# Mutating a nanobody against a Motiliproteus YbaK domain protein

The target was the YbaK/aminoacyl-tRNA synthetase-associated domain-containing protein from Motiliproteus.

Target sequence: MAMPIPMSEFLSNQHVDYHILKHKPTAVAAEAAQAASIPLAELARSSIVEATNFPGQLLMVLLPASHLLDFDKLKRLTDESFREVAPAQLKEIFQDVAPCGVPGLGQPFNLDMVVDQRLFQVPRVYLEDGDNTELVKLNQQQFAQLLGGLLSGDISRLPPCPTRTPIRWSTQLT

Starting nanobody, numbered sequentially like the target: QVQLVESGGGLVQVGGSLRLSCVVSGSVSNLQSMGWYRQAPGKRREMVADISGNGRAAYAGSVKGRFTISRDNAKKTSYLQMNNVKPEDTGVYYCRLLGSGIYWGQGTQVTVSS

This is the structural model for those sequences.
Amino acid sequence: MAMPIPMSEFLSNQHVDYHILKHKPTAVAAEAAQAASIPLAELARSSIVEATNFPGQLLMVLLPASHLLDFDKLKRLTDESFREVAPAQLKEIFQDVAPCGVPGLGQPFNLDMVVDQRLFQVPRVYLEDGDNTELVKLNQQQFAQLLGGLLSGDISRLPPCPTRTPIRWSTQLT
Amino acid sequence: QVQLVESGGGLVQVGGSLRLSCVVSGSVSNLQSMGWYRQAPGKRREMVADISGNGRAAYAGSVKGRFTISRDNAKKTSYLQMNNVKPEDTGVYYCRLLGSGIYWGQGTQVTVSS
Repeated sequence: MAMPIPMSEFLSNQHVDYHILKHKPTAVAAEAAQAASIPLAELARSSIVEATNFPGQLLMVLLPASHLLDFDKLKRLTDESFREVAPAQLKEIFQDVAPCGVPGLGQPFNLDMVVDQRLFQVPRVYLEDGDNTELVKLNQQQFAQLLGGLLSGDISRLPPCPTRTPIRWSTQLT
Repeated sequence: QVQLVESGGGLVQVGGSLRLSCVVSGSVSNLQSMGWYRQAPGKRREMVADISGNGRAAYAGSVKGRFTISRDNAKKTSYLQMNNVKPEDTGVYYCRLLGSGIYWGQGTQVTVSS
């Protein structure tokens, strides 16, 4: 499979010299990061959300795959309450992508975006393009060229820690 | 640096029409959604209409079919065409911009009289 035409046209028109990182087919962001041998913090994950009080107001939220979307933080940044769009609606938004694939850029698909500030704090960012076998690799300068002018802020949180305690950490509590 | 200026408010009779304008000035890249909100005396500010950067419009149920939002990206302007106005449309109308931040205008009064 190949990058969706709207995505490839957008990147070409922006004159971004990006690289493609191929990997075996995957279904979720964590598997893609493992298959591509990249840190989760450098993989951007898209969430499509809709304003709860205003149907039809869509937003693509871009955050590190190492984090979960925090809807209270998103509300504080945007002054709107949101919920995730159902998977069935994703087909209507992204007709040229793989099943359950969500591209990492909203502009080619006419979606407004909000970006988690942590993605500007890593040396490089990998984006999904909706093809579950490849990632678009961007350095921070290229990422800022594409997304630096959009609203960004702290909109995510780390997942809860596992319930198991690492054996070695107890030596600091003696 | 970024300013939003509403205009076009005023007195309008029930069933009449009014067109509001919001002009964005200042250095703003990547304009995204522009919206219109309103606030009646003693009530919370509510969203009336929103138009995305690519022109996808959404409306509150109370105004659907009567109001139309549009934008002119070359002029950095959004418009709210208010038709068949009702007394409950009375309030201060504010424009809102999603850009590098969230920006609000000062508001323009709309008063619907019988």

All structures and binding changes here were computed by a prediction model, not measured.

Round 1. According to the structural model, A58->N in CDR2 left binding about the same. Alanine had rested against the target's F54 and G56, whereas asparagine found no steady partner. The binder's Y37 and N54 gained hydrogen bonds while its M47 and D50 lost packing, perhaps an even trade. The starting design remained the baseline.

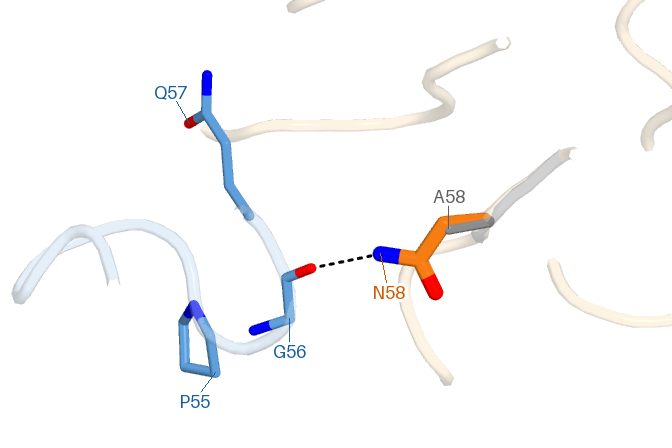
A58->N near target P55, G56 and Q57, with the old binder laid onto the new pose (old side chain gray, new orange, target blue). In every panel, a dashed line is a polar contact in that particular model; the text goes by what most predictions agree on, which may be fewer bonds.

Round 2. The R96->L variant was predicted to bind far worse. This CDR3 arginine had hydrogen-bonded to the backbone of target T78, in a helix. Leucine's side chain cannot make that bond, and the model could no longer place the binder reliably, suggesting that R96 helped anchor it.

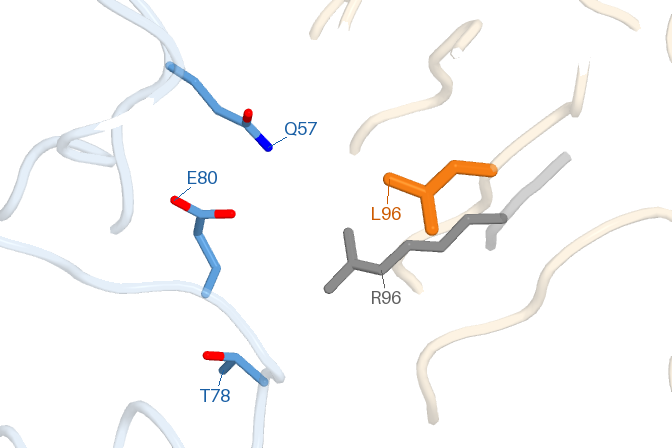
R96->L with target Q57, T78 and E80.

Round 3. With I102->L installed in CDR3, the nanobody was predicted to be an inferior binder. Isoleucine had touched both T78 and L151 of the target, but leucine kept only T78, and some CDR2 contacts also disappeared. Since the two side chains are equal in size, the position of the branch likely mattered.

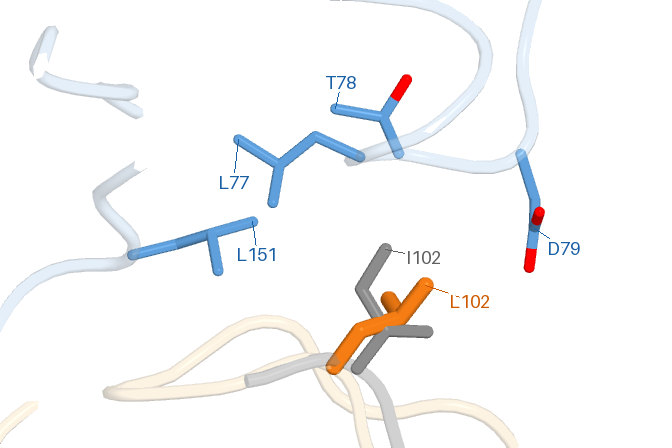
I102->L with target L77, T78, D79 and L151.

Round 4. The model predicted that G53->N + A58->Y + R96->Y greatly decreased binding. No trustworthy pose emerged. G53 had only grazed target D112, and A58 had lain against target F54 and G56. Losing R96 and its bond to T78 was the natural suspect after round 2, though the bulkier CDR2 residues may have contributed.

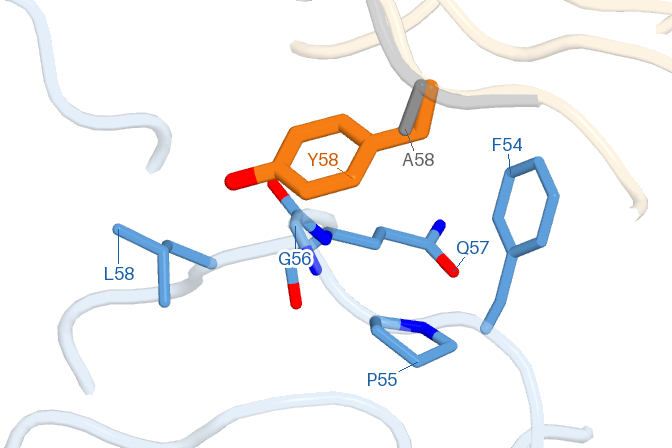
A58->Y near target F54, P55, G56 and Q57, with the variant laid onto the earlier pose.

Round 5. The S52->T + A58->N + S100->D variant was predicted to bind better, and became the baseline. In CDR2, S52 had merely brushed target D112, while threonine, with its extra methyl, settled against target N110. This time N58 hydrogen-bonded to the backbone of target P55 and G56, a loop whose exposed backbone suits an amide. Position 100 in CDR3 stayed at the fringe. Since A58->N alone had been neutral, the gain apparently needed at least one of its companions.

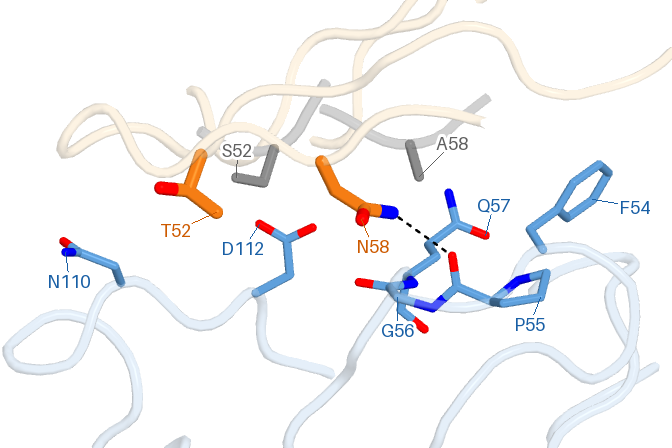
A58->N and S52->T with target F54, P55, G56, Q57, N110 and D112.

Round 6. Carrying N58->W + D100->S, the nanobody was expected to be a weaker binder. Tryptophan still leaned on target G56 but lost asparagine's backbone hydrogen bonds. The binder's D50 also lost its bond to target Q57 and sat near target D112, where like charges repel. The restored S100 gained a backbone bond to target G149, apparently too little to compensate, and both mutations were dropped.

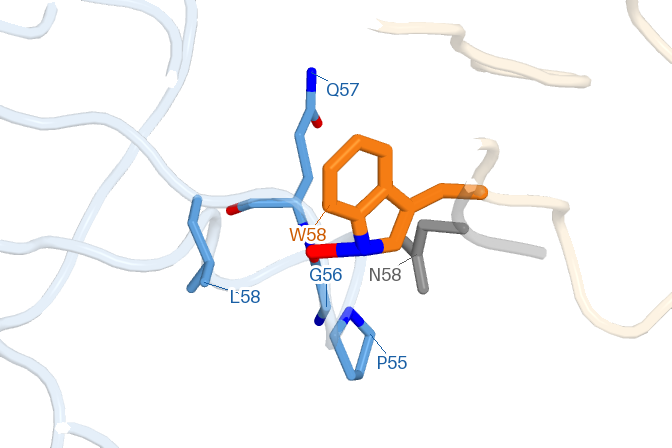
N58->W with target P55, G56, Q57 and L58.

Round 7. According to the model, L31->M + G99->A increased binding, and both joined the baseline. Position 31 in CDR1 had no steady target contact before or after, and position 99 in CDR3 kept its backbone-to-backbone hydrogen bond with target L151. The contacts did not explain the gain. Alanine may have steadied the loop, being less flexible than glycine, but neither mutation was tested alone.

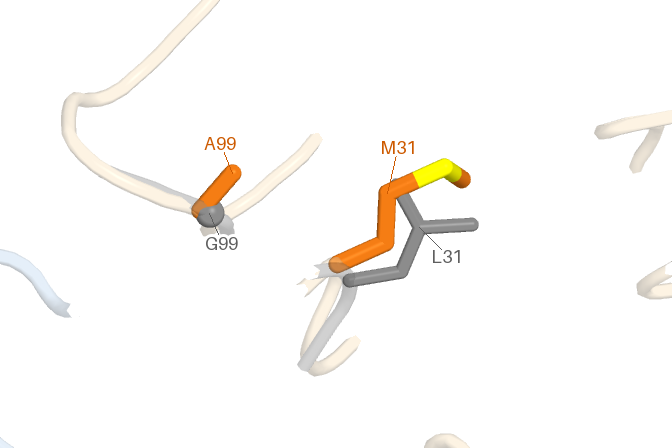
G99->A and L31->M, with no target residue close enough to draw.

Round 8. The N30->D + L98->F + G101->M variant was expected to bind worse. In CDR1, D30 lay against target G149 and L150 just as asparagine had, and position 101 stayed marginal. In CDR3, F98 kept leucine's contacts with target D112 and L151 and also reached L59 and V114. However, the binder's D50, R56 and N58 lost hydrogen bonds, so the larger ring may have nudged CDR2 out of place.

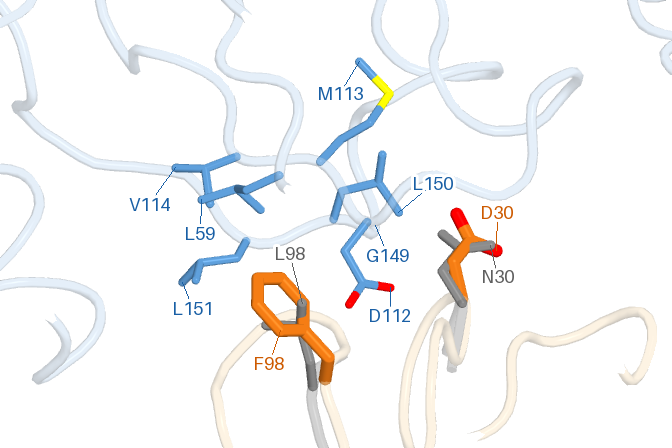
L98->F and N30->D with target L59, D112, V114, G149, L150 and L151.

Round 9. With G53->R installed in CDR2, the nanobody was predicted to be a superior binder, and this became the baseline. Both glycine and arginine only skimmed target N110, so no new contact accounted for the improvement. A longer-range attraction to the acidic target D112 was one possibility.

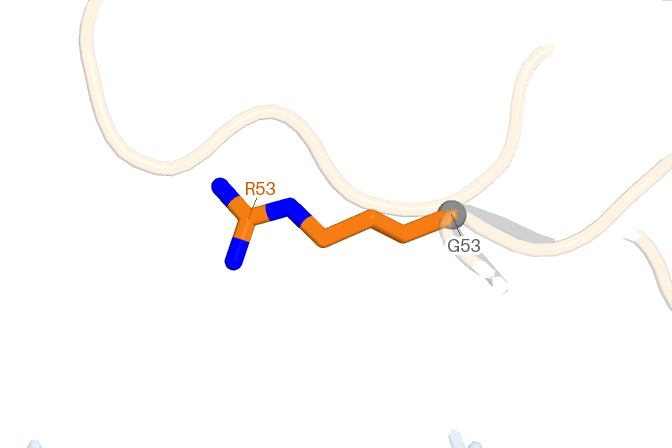
G53->R, with no target residue close enough to draw.

Round 10. In the model, Q32->I + S33->T sharply decreased binding. These CDR1 residues had gripped the start of a target strand: Q32 lay against D112 and L150 and hydrogen-bonded to the M113 backbone, while S33 bonded to D112 through both backbone and side chain. The variant had no reliable pose. Isoleucine lacks glutamine's amide, and threonine's methyl may have crowded the site.

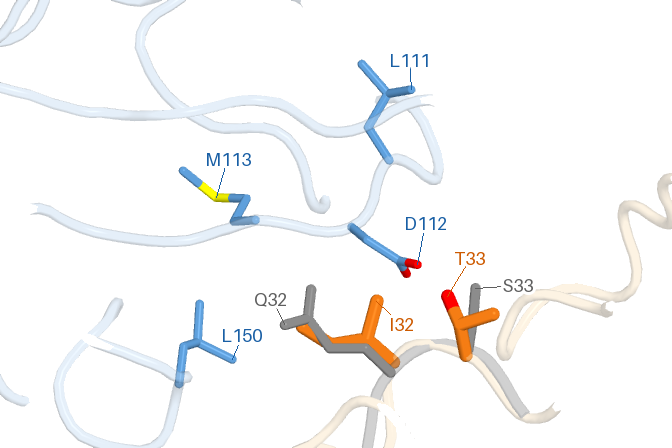
Q32->I and S33->T near target L111, D112, M113 and L150, with the variant laid onto the earlier pose.

Round 11. The Q32->K variant was predicted to bind far worse. Again the model found no convincing placement, this time with S33 intact. Lysine is long and polar, but it is charged and cannot both donate and accept hydrogen bonds as glutamine does. Together with round 10, this suggested that the site by target M113 needed a neutral amide.

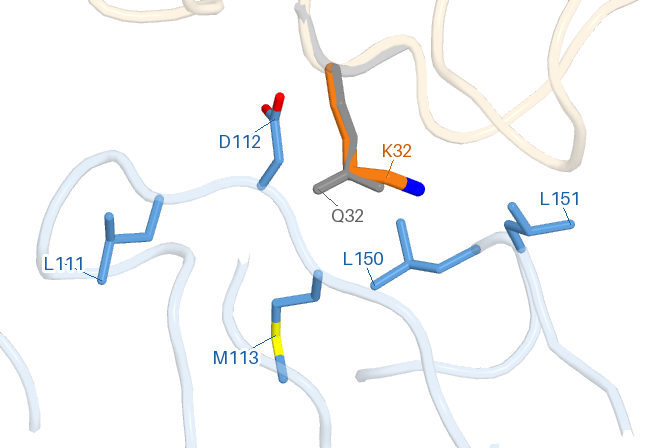
Q32->K near target D112, M113, L150 and L151, with the variant laid onto the earlier pose.

Round 12. With G101->R in place, the nanobody was predicted to be an equivalent binder, so the baseline stood. Like glycine, arginine made only glancing contact with target L151. This CDR3 position apparently had room for a large side chain but offered it little to do.

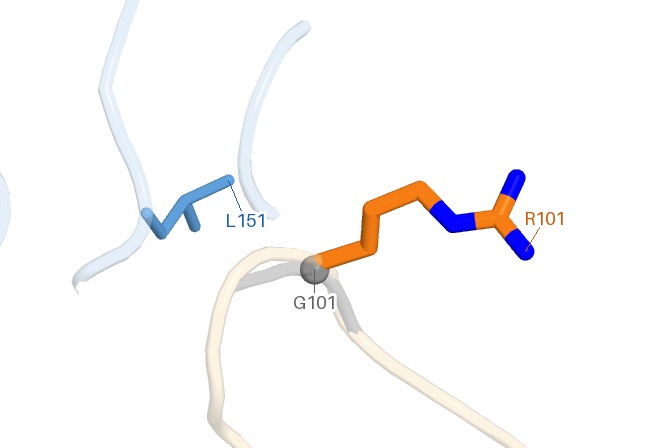
G101->R with target L151.

Round 13. According to the model, S29->F + L98->M + G101->R decreased binding. Positions 29 and 101 stayed peripheral, near target G149 and L151 respectively. M98 added target L59 to leucine's contacts, with no net benefit. Because G101->R alone had been neutral, suspicion fell on F29 or M98.

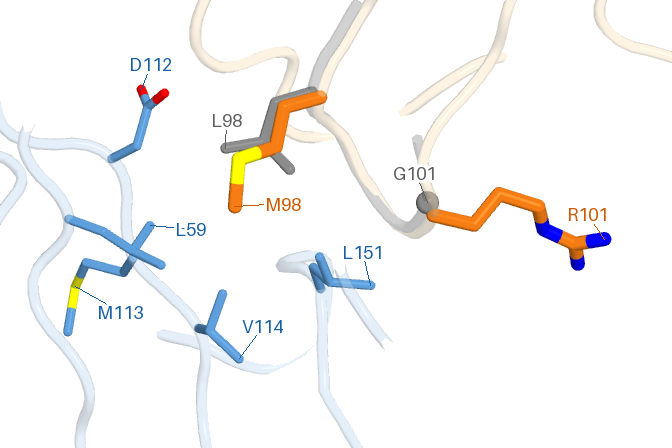
L98->M and G101->R with target L59, D112, M113, V114 and L151.

Round 14. The T52->S + R56->T + L98->F variant was predicted to bind worse. In CDR2, S52 still touched target N110 but lost the hydrogen bond that threonine had by then formed. T56 bonded to N110, though arginine's bond to its backbone was gone, and the binder's N54 and N58 also lost contacts. F98 again reached target L59 and V114. As in round 8, extra packing there came with a looser CDR2, although the blame could not be divided.

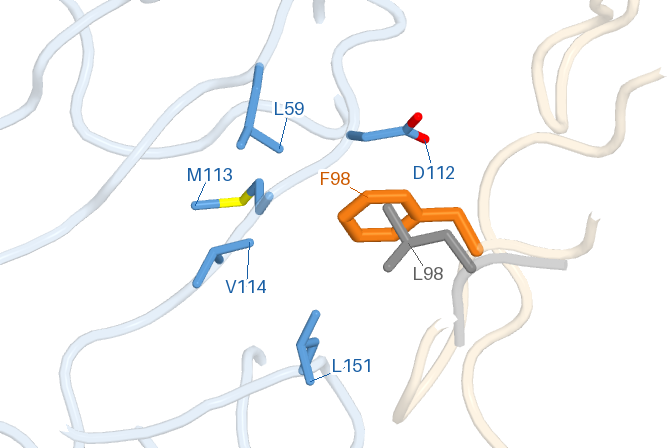
L98->F with target L59, D112, M113, V114 and L151.

Round 15. With S29->D + D50->V + R56->K installed, the nanobody was expected to bind about equally, and the baseline was kept. In CDR2, V50 traded aspartate's hydrogen bond to target Q57 for packing against F54 and Q57. K56 lost the bond to the target N110 backbone, the binder's Y37 lost its bond to Q57, and position 29 stayed peripheral. Hydrophobic contact may have offset the polar losses.

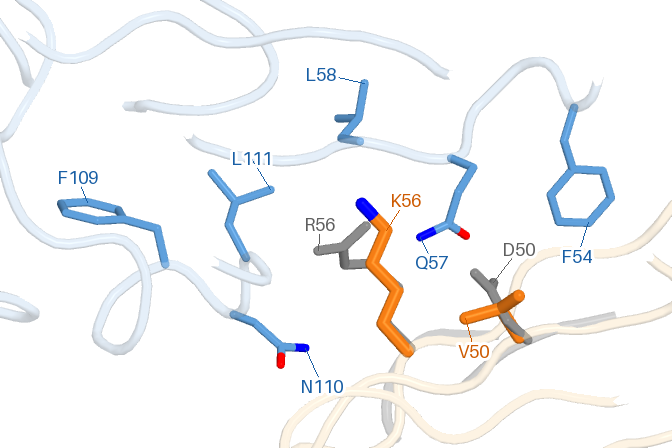
R56->K and D50->V with target F54, Q57, L58, F109, N110 and L111.

The best design came from round 9 and was predicted to bind far better than the start, with a confidently modelled interface. It carried L31->M + S52->T + G53->R + A58->N + G99->A + S100->D.

Final sequence: QVQLVESGGGLVQVGGSLRLSCVVSGSVSNMQSMGWYRQAPGKRREMVADITRNGRANYAGSVKGRFTISRDNAKKTSYLQMNNVKPEDTGVYYCRLLADGIYWGQGTQVTVSS

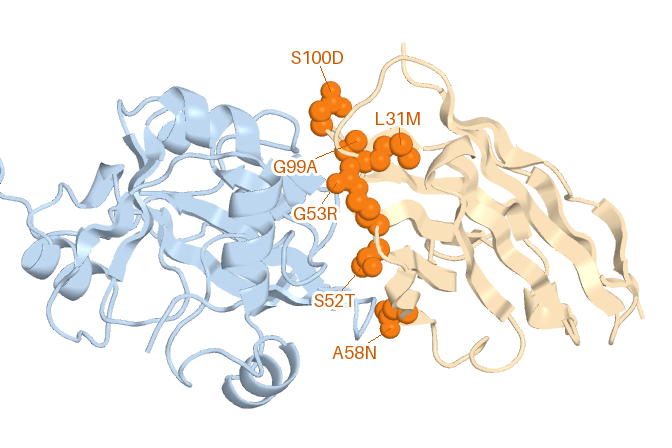
The final complex, with the target pale blue, the binder pale orange and side chains that differ from the start as orange spheres.

For this target, the predictions favor a polar grip on the stretch from N110 to M113. On the binder, that means glutamine at 32, serine at 33 and a CDR2 that hydrogen-bonds to N110, here through T52, N54 and R56. They also favor arginine at 53 and, in the company of the other changes, asparagine at 58 facing the target's P55 and G56 backbone. The binder's framework completes the modelled interface, with Y37 and M47 against target F54 and R45 in a salt bridge with target D79.

Around target L151 and T78, the predictions favor moderately sized hydrophobic side chains, L98 and I102, plus the backbone bond from A99. Binder positions 50 and 101 appear more tolerant. The main changes to avoid are replacing Q32 or R96, even though the final model showed no steady target contact for R96. Leucine at 102 is also disfavored, as are large aromatics at 58 and bulkier residues at 98, though those were only tried in combinations.